Nanobody mutations against a YbjN domain-containing protein

The target is a YbjN domain-containing protein from Archaea.

Target sequence: MIEMFGRKKTVGRSSESVYSDVTKALTSKGIKFNESDAEKNTVYTTFEGDDFPVKLAITVDDELPVLCFNSLLDFQAPPNSYKEILDGLNLINSNLHFGAFILDPENGRVVFRYHFLFAEYVPSKDMILALTKMVVDIVGENDGDIKKLIPEHRFNDPMFG

Starting nanobody binder, numbered sequentially along the chain: QVQLVESGGALVQPGGSLRLSCAASGFTGNPLYSRWYRQAPGKEREWVAGMDGFGLYKSYEDSVKGRFTISRDDARNTVYLQMNSLKPEDTAVYYCNVKARRDYWGQGTQVTVSS

In silico complex, binder last:
């Protein structure tokens, strides 16, 4: 990547370069994380939440200029509660500025998903930290309320799912 | 097991400086917030300063703004309170707090500001 001889520097916009910035941003703040062996350009990190641990995967997409945030909520809904969860998620999501909580009907897991398109404007390390905090805050503020959409007795009765 | 250990409390003259430390251990996840509180004799424990686990936002009680600075040594998992221009009114036991599913507290460290 050379600016010599009048050639414009292609901004180091490879997914690997942005991924390196993700790991450096987290390291600079003493945030513990694990790099994925199975998923390219992916880190896993866990934060102490008020109701549940906030488990977060941060991925830099391999082809698109997208920084992907996925947080799997730390509970599993019984199938007989899916209508209540879907109705409640629609209401919660309608009030979010960013991202969405999505129920996977095959396994009863709820994932918060937010994808940040950065195109030619690669996010700074401070921006990466701010986005990460935003995601962690949204998940931590809502995961308890999402679980409360399920009456406690339904966790013990899979027959009605 | 989660532990918070404060240190650095001392007797100091008015106008002096101290730096308090809070070493954290035993957390399985990353902390979201770290705070300092203080309790003067015969008074309720009061919030002094706080910062988030990302180091993006810091906040201070009005009477300490401009004199106290909260910070973190990210490599050592240690939170600091730098206290400058100390006044007799700052005399108190200072406590470190981390909020997670529970509030975790240290044992406290005594700061005495006296002639």
């Amino acid at each position: 990547m050379i600016e010599m001889f009048g050639r414009k520097k292609t901004v180091g916009r490879s997914s690997e370069s942005v991924y390196s910035d993700v790991t450096k941003a987290l390291t600079s703040k003493g945030i513990k994380f694990n790099e994925s062996d199975a998923e390219k350009n992916t880190v896993y990190t866990t934060f102490e939440g008020d109701d549940f641990p906030v488990k977060l995967a941060i991925t830099v997409d391999d082809e698109l200029p997208v920084l992907c945030f996925n947080s799997l909520l730390d509970f599993q809904a019984p199938p007989n509660s899916y209508k209540e969860i879907l109705d409640g998620l629609n209401l919660i999501n309608s009030n979010l500025h960013f991202g969405a909580f999505i129920l996977d009907p095959e396994n009863g897991r709820v994932v918060f998903r937010y994808h940040f398109l950065f195109a030619e404007y690669v996010p700074s390390k401070d921006m990466i930290l701010a986005l990460t905090k935003m995601v962690v805050d949204i998940v931590g503020e809502n995961d308890g309320d999402i679980k409360k959409l399920i009456p406690e007795h339904r966790f013990n009765d899979p027959m009605f799912g | 097991q989660v532990q918070l250990v404060e240190s650095g409390g001392a007797l100091v003259q008015p106008g002096g400086s101290l730096r308090l430390s809070c070493a954290a251990s035993g957390f399985t996840g990353n902390p979201l917030y770290s705070r300092w509180y203080r309790q003067a004799p015969g008074k309720e424990r009061e919030w002094v300063a706080g910062m988030d686990g990302f180091g993006l936002y810091k906040s201070y009680e009005d009477s300490v703004k401009g004199r106290f600075t909260i910070s973190r040594d990210d490599a050592r998992n240690t939170v600091y309170l730098q206290m400058n221009s100390l006044k007799p009114e700052d005399t108190a036991v200072y406590y470190c707090n981390v909020k997670a599913r529970r509030d975790y507290w240290g044992q406290g460290t005594q700061v005495t500001v006296s002639s």

All structures and changes in binding described here are computed predictions, not measurements.

Candidate 1. The parent, meaning the best design so far, is initially the starting nanobody. G29R replaces a CDR1 glycine whose backbone hydrogen-bonds to target Glu48. How does it affect predicted recognition of the target? Prediction: Recognition suffers, and the parent is kept. The variant cannot be placed reliably on the target, so there are no contacts to explain the loss. The loop, as it stands in this parent, may not accommodate so long a side chain.

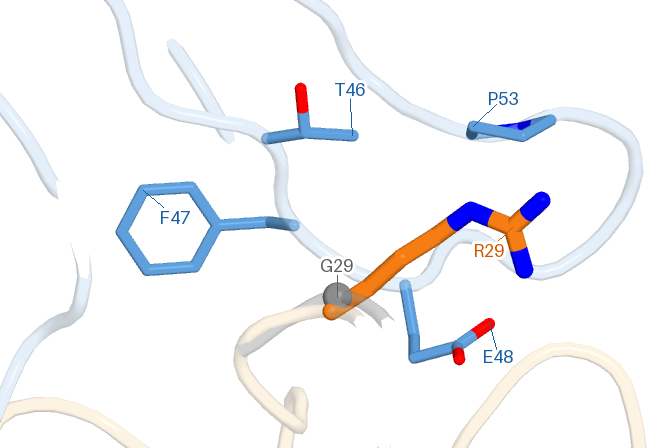
G29R beside target Thr46, Phe47, Glu48 and Pro53, with the old side chain in gray, the new one in orange and target residues in blue. These views use one predicted model apiece and draw its polar contacts as dashes; the description keeps to bonds found in a majority of the models.

Candidate 2. Binder Phe54, in CDR2, rests against target Ile31, Phe47, Leu129, Thr132 and Lys133. What happens to computed affinity when F54N is introduced? Prediction: Affinity falls sharply, and the parent stays. No dependable binding arrangement emerges. A small polar amide is probably a poor substitute for a ring that covers this largely hydrophobic patch.

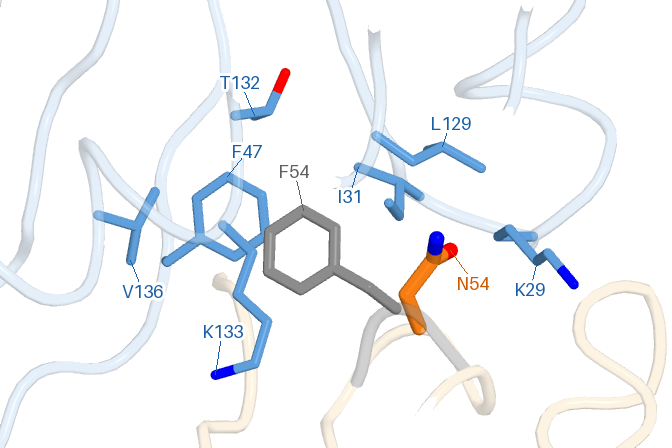
F54N laid onto the parent's pose, among target residues including Ile31, Phe47, Leu129 and Thr132.

Candidate 3. G53V adds a side chain in CDR2, where the binder's glycine only grazes target Lys29 and Ile31. Is the variant predicted to strengthen or weaken binding? Prediction: It should strengthen binding, and it becomes the parent. Binder Val53 settles against target Ile31, plausibly filling space beside that nonpolar side chain. Elsewhere, binder Tyr33 gains a hydrogen bond to target Asp137 and binder Asp52 a salt bridge to target Lys133, while binder Leu32 loses contact with target Glu48.

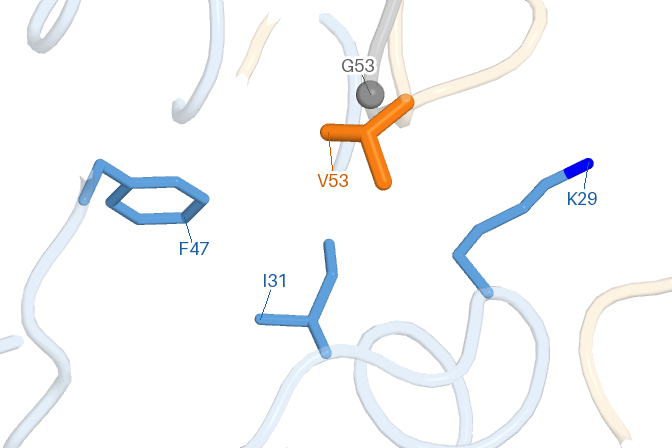
G53V beside target Lys29, Ile31 and Phe47.

Candidate 4. F54L puts an aliphatic side chain in place of the binder's ring on target Ile31, Phe47, Leu129, Thr132 and Lys133. What is its expected effect on recognition? Prediction: Recognition suffers badly, and Phe54 is retained. The modelled complex is too uncertain to interpret. Since leucine is also nonpolar, the result suggests that the patch needs phenylalanine's size or flat shape as well as its hydrophobicity.

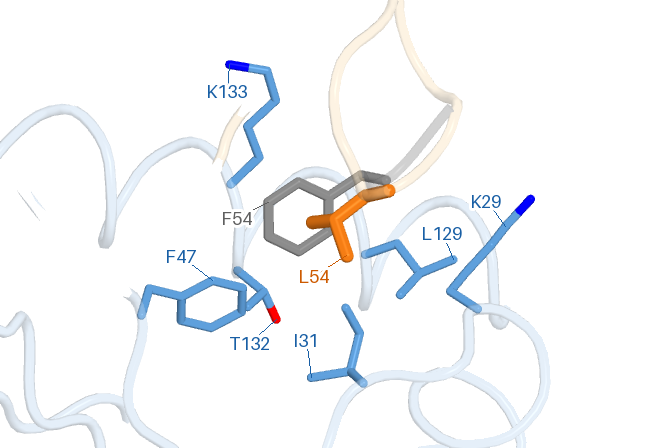
F54L among target Lys29, Ile31, Phe47, Leu129, Thr132 and Lys133.

Candidate 5. Binder Arg101, in CDR3, shares a backbone hydrogen bond with target Gly49 and leans on target Asp51. What happens to predicted affinity with R101V? Prediction: Affinity holds steady, and the mutation is not adopted. Valine keeps the backbone bond but loses the Asp51 contact. Arginine's charge apparently adds little here, despite the acidic target loop nearby.

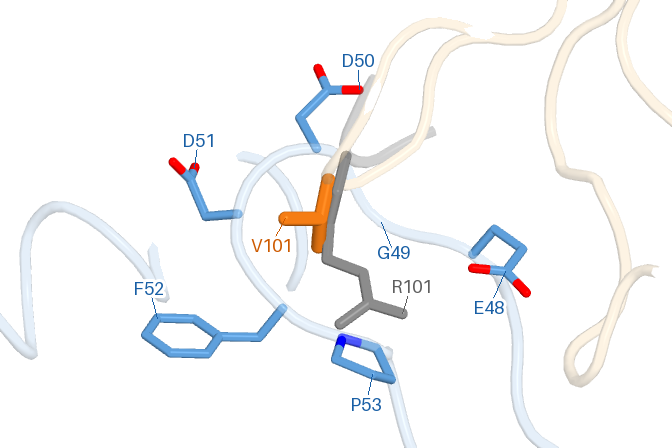
R101V beside the target loop from Glu48 to Pro53.

Candidate 6. R101Y replaces the same binder arginine, next to target Gly49 and Asp51, with an aromatic residue. Is it predicted to strengthen or weaken binding? Prediction: It should weaken binding greatly, so the parent stands. The binder no longer has a well-defined placement. Because both flexible arginine and compact valine are tolerated, a bulky, rigid ring may be hard to fit against this loop.

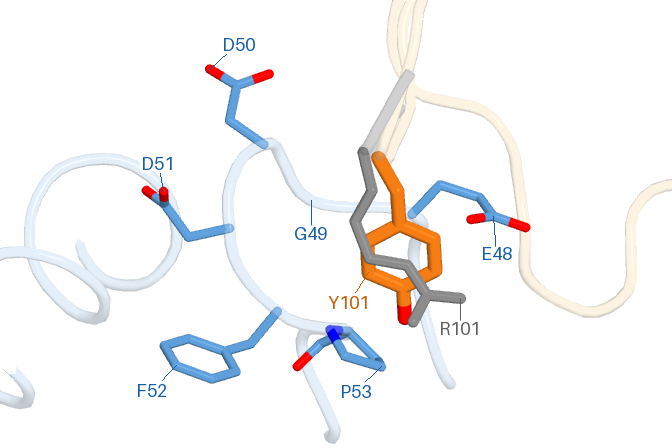
R101Y beside the target loop from Glu48 to Pro53.

Candidate 7. N30S/F54I alters both CDR1 and CDR2. Binder Asn30 touches target Ile31, Lys32 and Phe47, hydrogen-bonds to Thr45 and the backbones of Lys32 and Thr46, and pairs its own backbone with Thr46 and Glu48. Binder Phe54 covers the target patch around Ile31, Phe47 and Leu129. How does the pair affect modelled recognition? Prediction: Recognition suffers, and neither mutation is kept. Ser30 preserves the backbone pairing and the Phe47 contact but loses the other hydrogen bonds. Ile54 gains a backbone hydrogen bond to target Lys29, yet retains only Leu129 and Lys133 from the old patch. Binder Leu56 and Tyr57 also lose contacts with the target helix. Either mutation could be responsible, and the contacts do not explain why the loss is milder than with F54L.

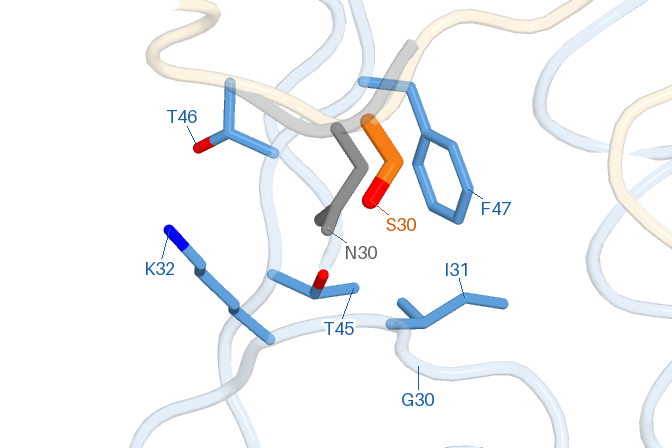
N30S beside target Gly30, Ile31, Lys32, Thr45, Thr46 and Phe47.

Candidate 8. G29S gives a small polar side chain to the binder glycine whose backbone bonds to target Glu48. What happens to computed affinity? Prediction: Affinity is essentially unchanged, and the parent remains. Ser29 lies against target Thr46, Phe47 and Glu48, but the backbone hydrogen bond is gone. The gain and loss may cancel, and glycine is evidently not essential here.

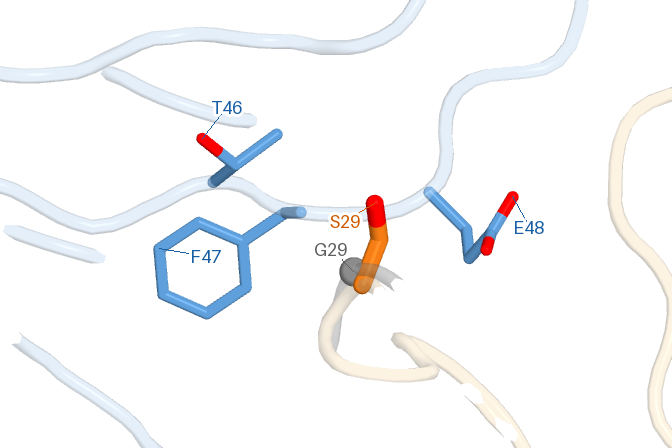
G29S beside target Thr46, Phe47 and Glu48.

Candidate 9. Binder Tyr57, in CDR2, rests on target Lys133. Is Y57Q predicted to strengthen or weaken binding? Prediction: It should strengthen binding, and it joins G53V in the parent. Gln57 hydrogen-bonds to target Lys133. A flexible amide that can accept a hydrogen bond probably suits the lysine's charged tip better than the ring does.

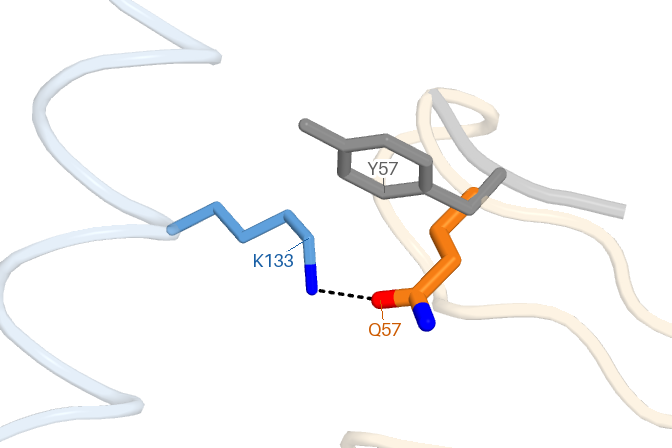
Y57Q beside target Lys133.

Candidate 10. G29R/L32F changes CDR1, where binder Gly29 bonds through its backbone to target Glu48 and binder Leu32 touches target Phe47 and Val136. What is the expected effect on recognition? Prediction: Recognition improves, and both mutations are carried forward. Arg29 forms a salt bridge with target Glu48 and lies along Thr46 and Pro53. Phe32 keeps leucine's partners and also reaches target Lys133. Binder Phe54 gains contact and a backbone hydrogen bond with target Lys29, and binder Lys99 meets target Asp50, while the salt bridge from binder Asp52 is lost. G29R alone was unfavorable in the starting design, so its effect seems to depend on context. Phe32 or the intervening CDR2 mutations may help position it, but the credit cannot be divided.

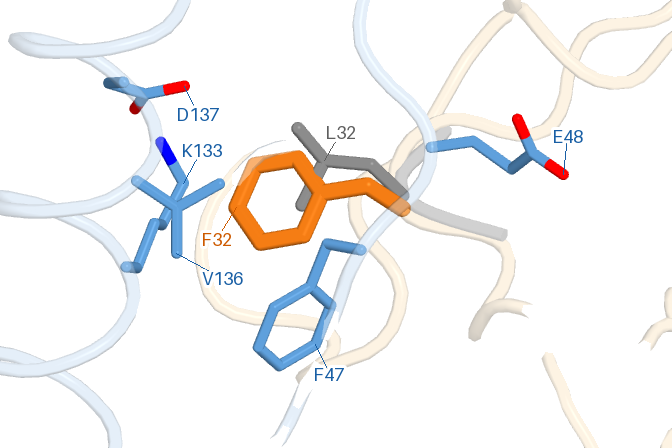
L32F among target Phe47, Glu48, Lys133, Val136 and Asp137.

Candidate 11. F27W/R101V changes CDR1 and CDR3. Binder Phe27 makes a backbone hydrogen bond to target Lys32, and binder Arg101 now holds only its backbone bond with target Gly49. What happens to predicted affinity? Prediction: Affinity rises, and this variant becomes the parent. Both backbone bonds survive. Trp27 also lies against target Lys32, whose long side chain suits a broad ring, and Val101 nestles against target Asp51 and Phe52. R101V was neutral earlier, which might point to the tryptophan, but the parent has changed and valine makes new contacts, so either may contribute.

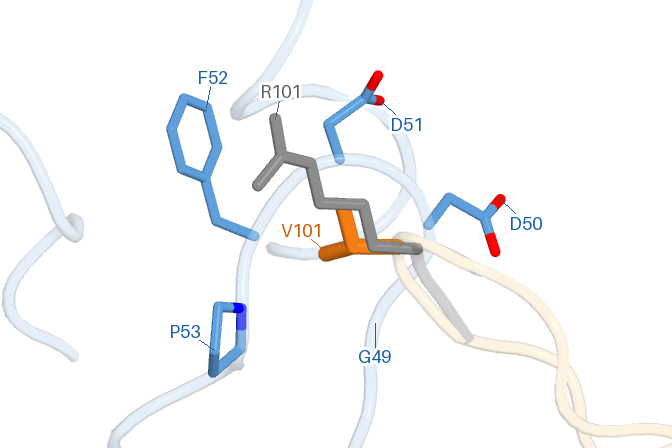
R101V beside target Gly49, Asp50, Asp51, Phe52 and Pro53.

Candidate 12. Y33F/F54Y removes a hydroxyl from one binder ring and adds one to another. Tyr33, in CDR1, hydrogen-bonds to target Lys133 and Asp137, while Phe54 sits among target Lys29, Ile31, Phe47, Leu129, Thr132 and Lys133. Is the variant predicted to strengthen or weaken binding? Prediction: It should weaken binding severely, and the parent is kept. No trustworthy complex is obtained. Phe33 cannot make side-chain hydrogen bonds, and Tyr54 may force a polar group into a snug nonpolar site. Either change could account for the loss.

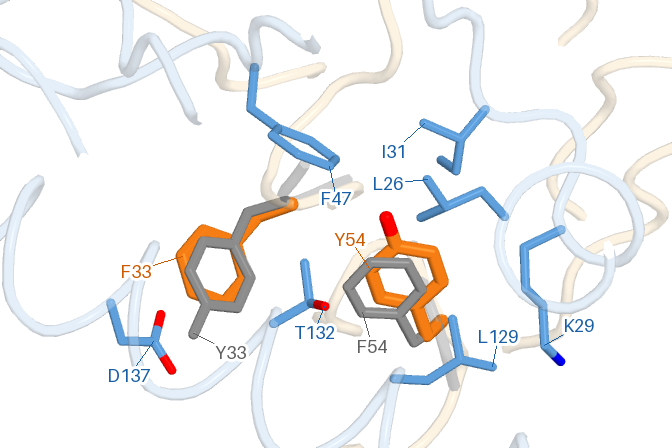
Y33F/F54Y laid onto the parent's pose, with target residues including Ile31, Phe47, Leu129, Thr132 and Asp137.

Candidate 13. F32L/V101R restores two starting residues. Binder Phe32 touches target Phe47, Lys133 and Val136, and binder Val101 bonds to the backbone of target Gly49 while touching Asp51 and Phe52. How is computed recognition affected? Prediction: Recognition suffers greatly, and the parent stays. Leu32 reaches only Val136, and Arg101 merely brushes the target loop, without the backbone bond. Binder Phe54 no longer rests on target Lys29, and binder Lys99 leaves target Asp50, although binder Asp52 regains its salt bridge to target Lys133. Looser contact by both loops is the likely cause.

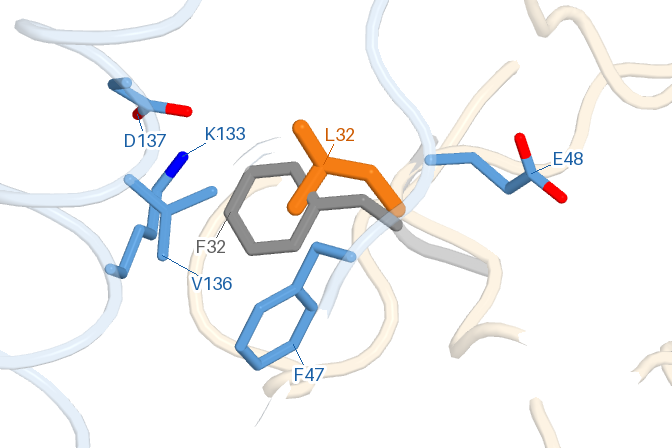
F32L among target Phe47, Glu48, Lys133, Val136 and Asp137.

Candidate 14. R29G/F32L removes the binder arginine that meets target Thr46, Glu48 and Pro53, together with the ring on target Phe47, Lys133 and Val136. What happens to modelled affinity? Prediction: Affinity falls steeply, and neither reversion is kept. Gly29 offers a backbone hydrogen bond to Glu48 in place of the salt bridge, and Leu32 no longer reaches Lys133. Binder Trp27 shifts its side-chain contact from target Lys32 to Glu48, binder Phe54 and Arg72 lose contacts with target Lys29, and the binder's Asp52 salt bridge returns. The loss shared with candidate 13 suggests that binder Phe32 matters, although neither candidate tests it alone.

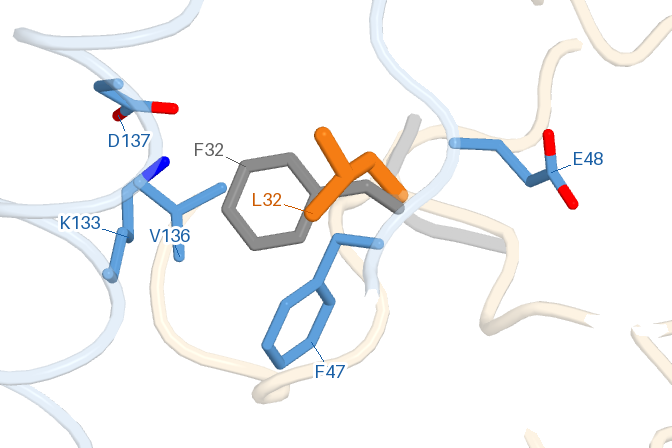
F32L, from R29G/F32L, among target Phe47, Glu48, Lys133, Val136 and Asp137.

Candidate 15. N30D swaps an amide for a similarly sized carboxylate at the binder residue that hydrogen-bonds to target Lys32, Thr45, Thr46 and Glu48. Is it predicted to strengthen or weaken binding? Prediction: It should weaken binding markedly, so Asn30 stays. The variant's position on the target is uncertain. Aspartate's side chain cannot donate hydrogen bonds to backbone carbonyls as asparagine's can, and its charge is probably costly in such an enclosed spot.

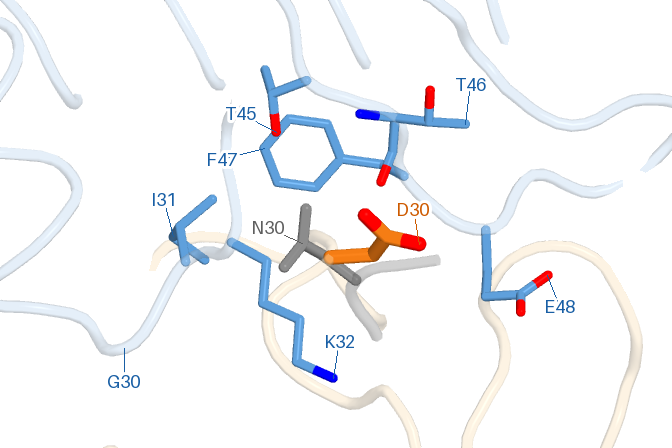
N30D laid onto the parent's pose, beside target Gly30 to Lys32 and Thr45 to Glu48.

Candidate 16. Y33K puts a positive charge where the binder's tyrosine hydrogen-bonds to target Lys133 and Asp137. What is its expected effect on recognition? Prediction: Recognition suffers heavily, and the parent is retained. Lys33 forms a salt bridge with target Asp50 and abandons both of tyrosine's partners. Binder Val53 loses target Ile31, binder Phe54 stops resting on target Lys29, and binder Trp27 shifts toward target Glu48, while the binder's Asp52 salt bridge reappears. Tyrosine's hydroxyl can both donate and accept hydrogen bonds, which probably suits a neighboring acid and base better than lysine does.

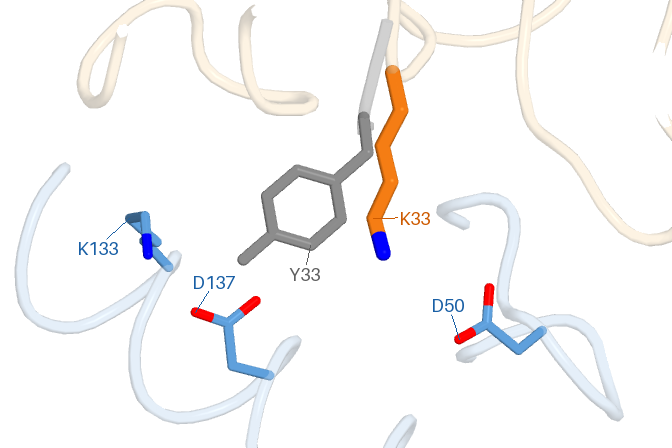
Y33K with target Asp50, Lys133 and Asp137.

The best design is candidate 11, which carries F27W/G29R/L32F/G53V/Y57Q/R101V and is predicted to bind far better than the starting nanobody, with a confidently modelled interface.

Final sequence: QVQLVESGGALVQPGGSLRLSCAASGWTRNPFYSRWYRQAPGKEREWVAGMDVFGLQKSYEDSVKGRFTISRDDARNTVYLQMNSLKPEDTAVYYCNVKAVRDYWGQGTQVTVSS

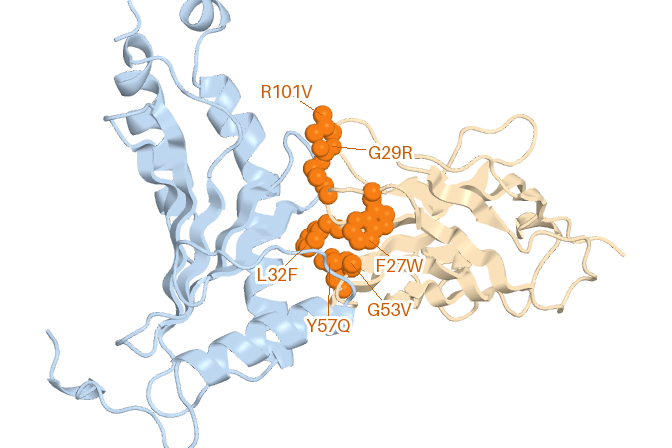
The final complex, with the target in pale blue, the binder in pale orange and side chains that differ from the start as orange spheres.

The predictions favor a binder that covers the target's hydrophobic surface around Ile31, Phe47, Leu129 and Val136 while satisfying the polar groups beside it. On the binder, that means phenylalanine at 54 with a compact nonpolar valine at 53, asparagine at 30 to bond with the target strand at Thr45 and Thr46, and tyrosine at 33 to bridge target Lys133 and Asp137. Glutamine at 57 gives target Lys133 another hydrogen-bond partner. Binder Arg29, facing target Glu48, is favored together with Phe32, and binder Trp27 together with Val101, though both gains are established only as pairs.

The predictions argue against smaller or more polar residues at binder position 54, aspartate at 30, lysine at 33, tyrosine at 101, and arginine at 29 in the otherwise unchanged starting design. They also caution against trading close fit for salt bridges, since the one between binder Asp52 and target Lys133 returns in several much poorer candidates.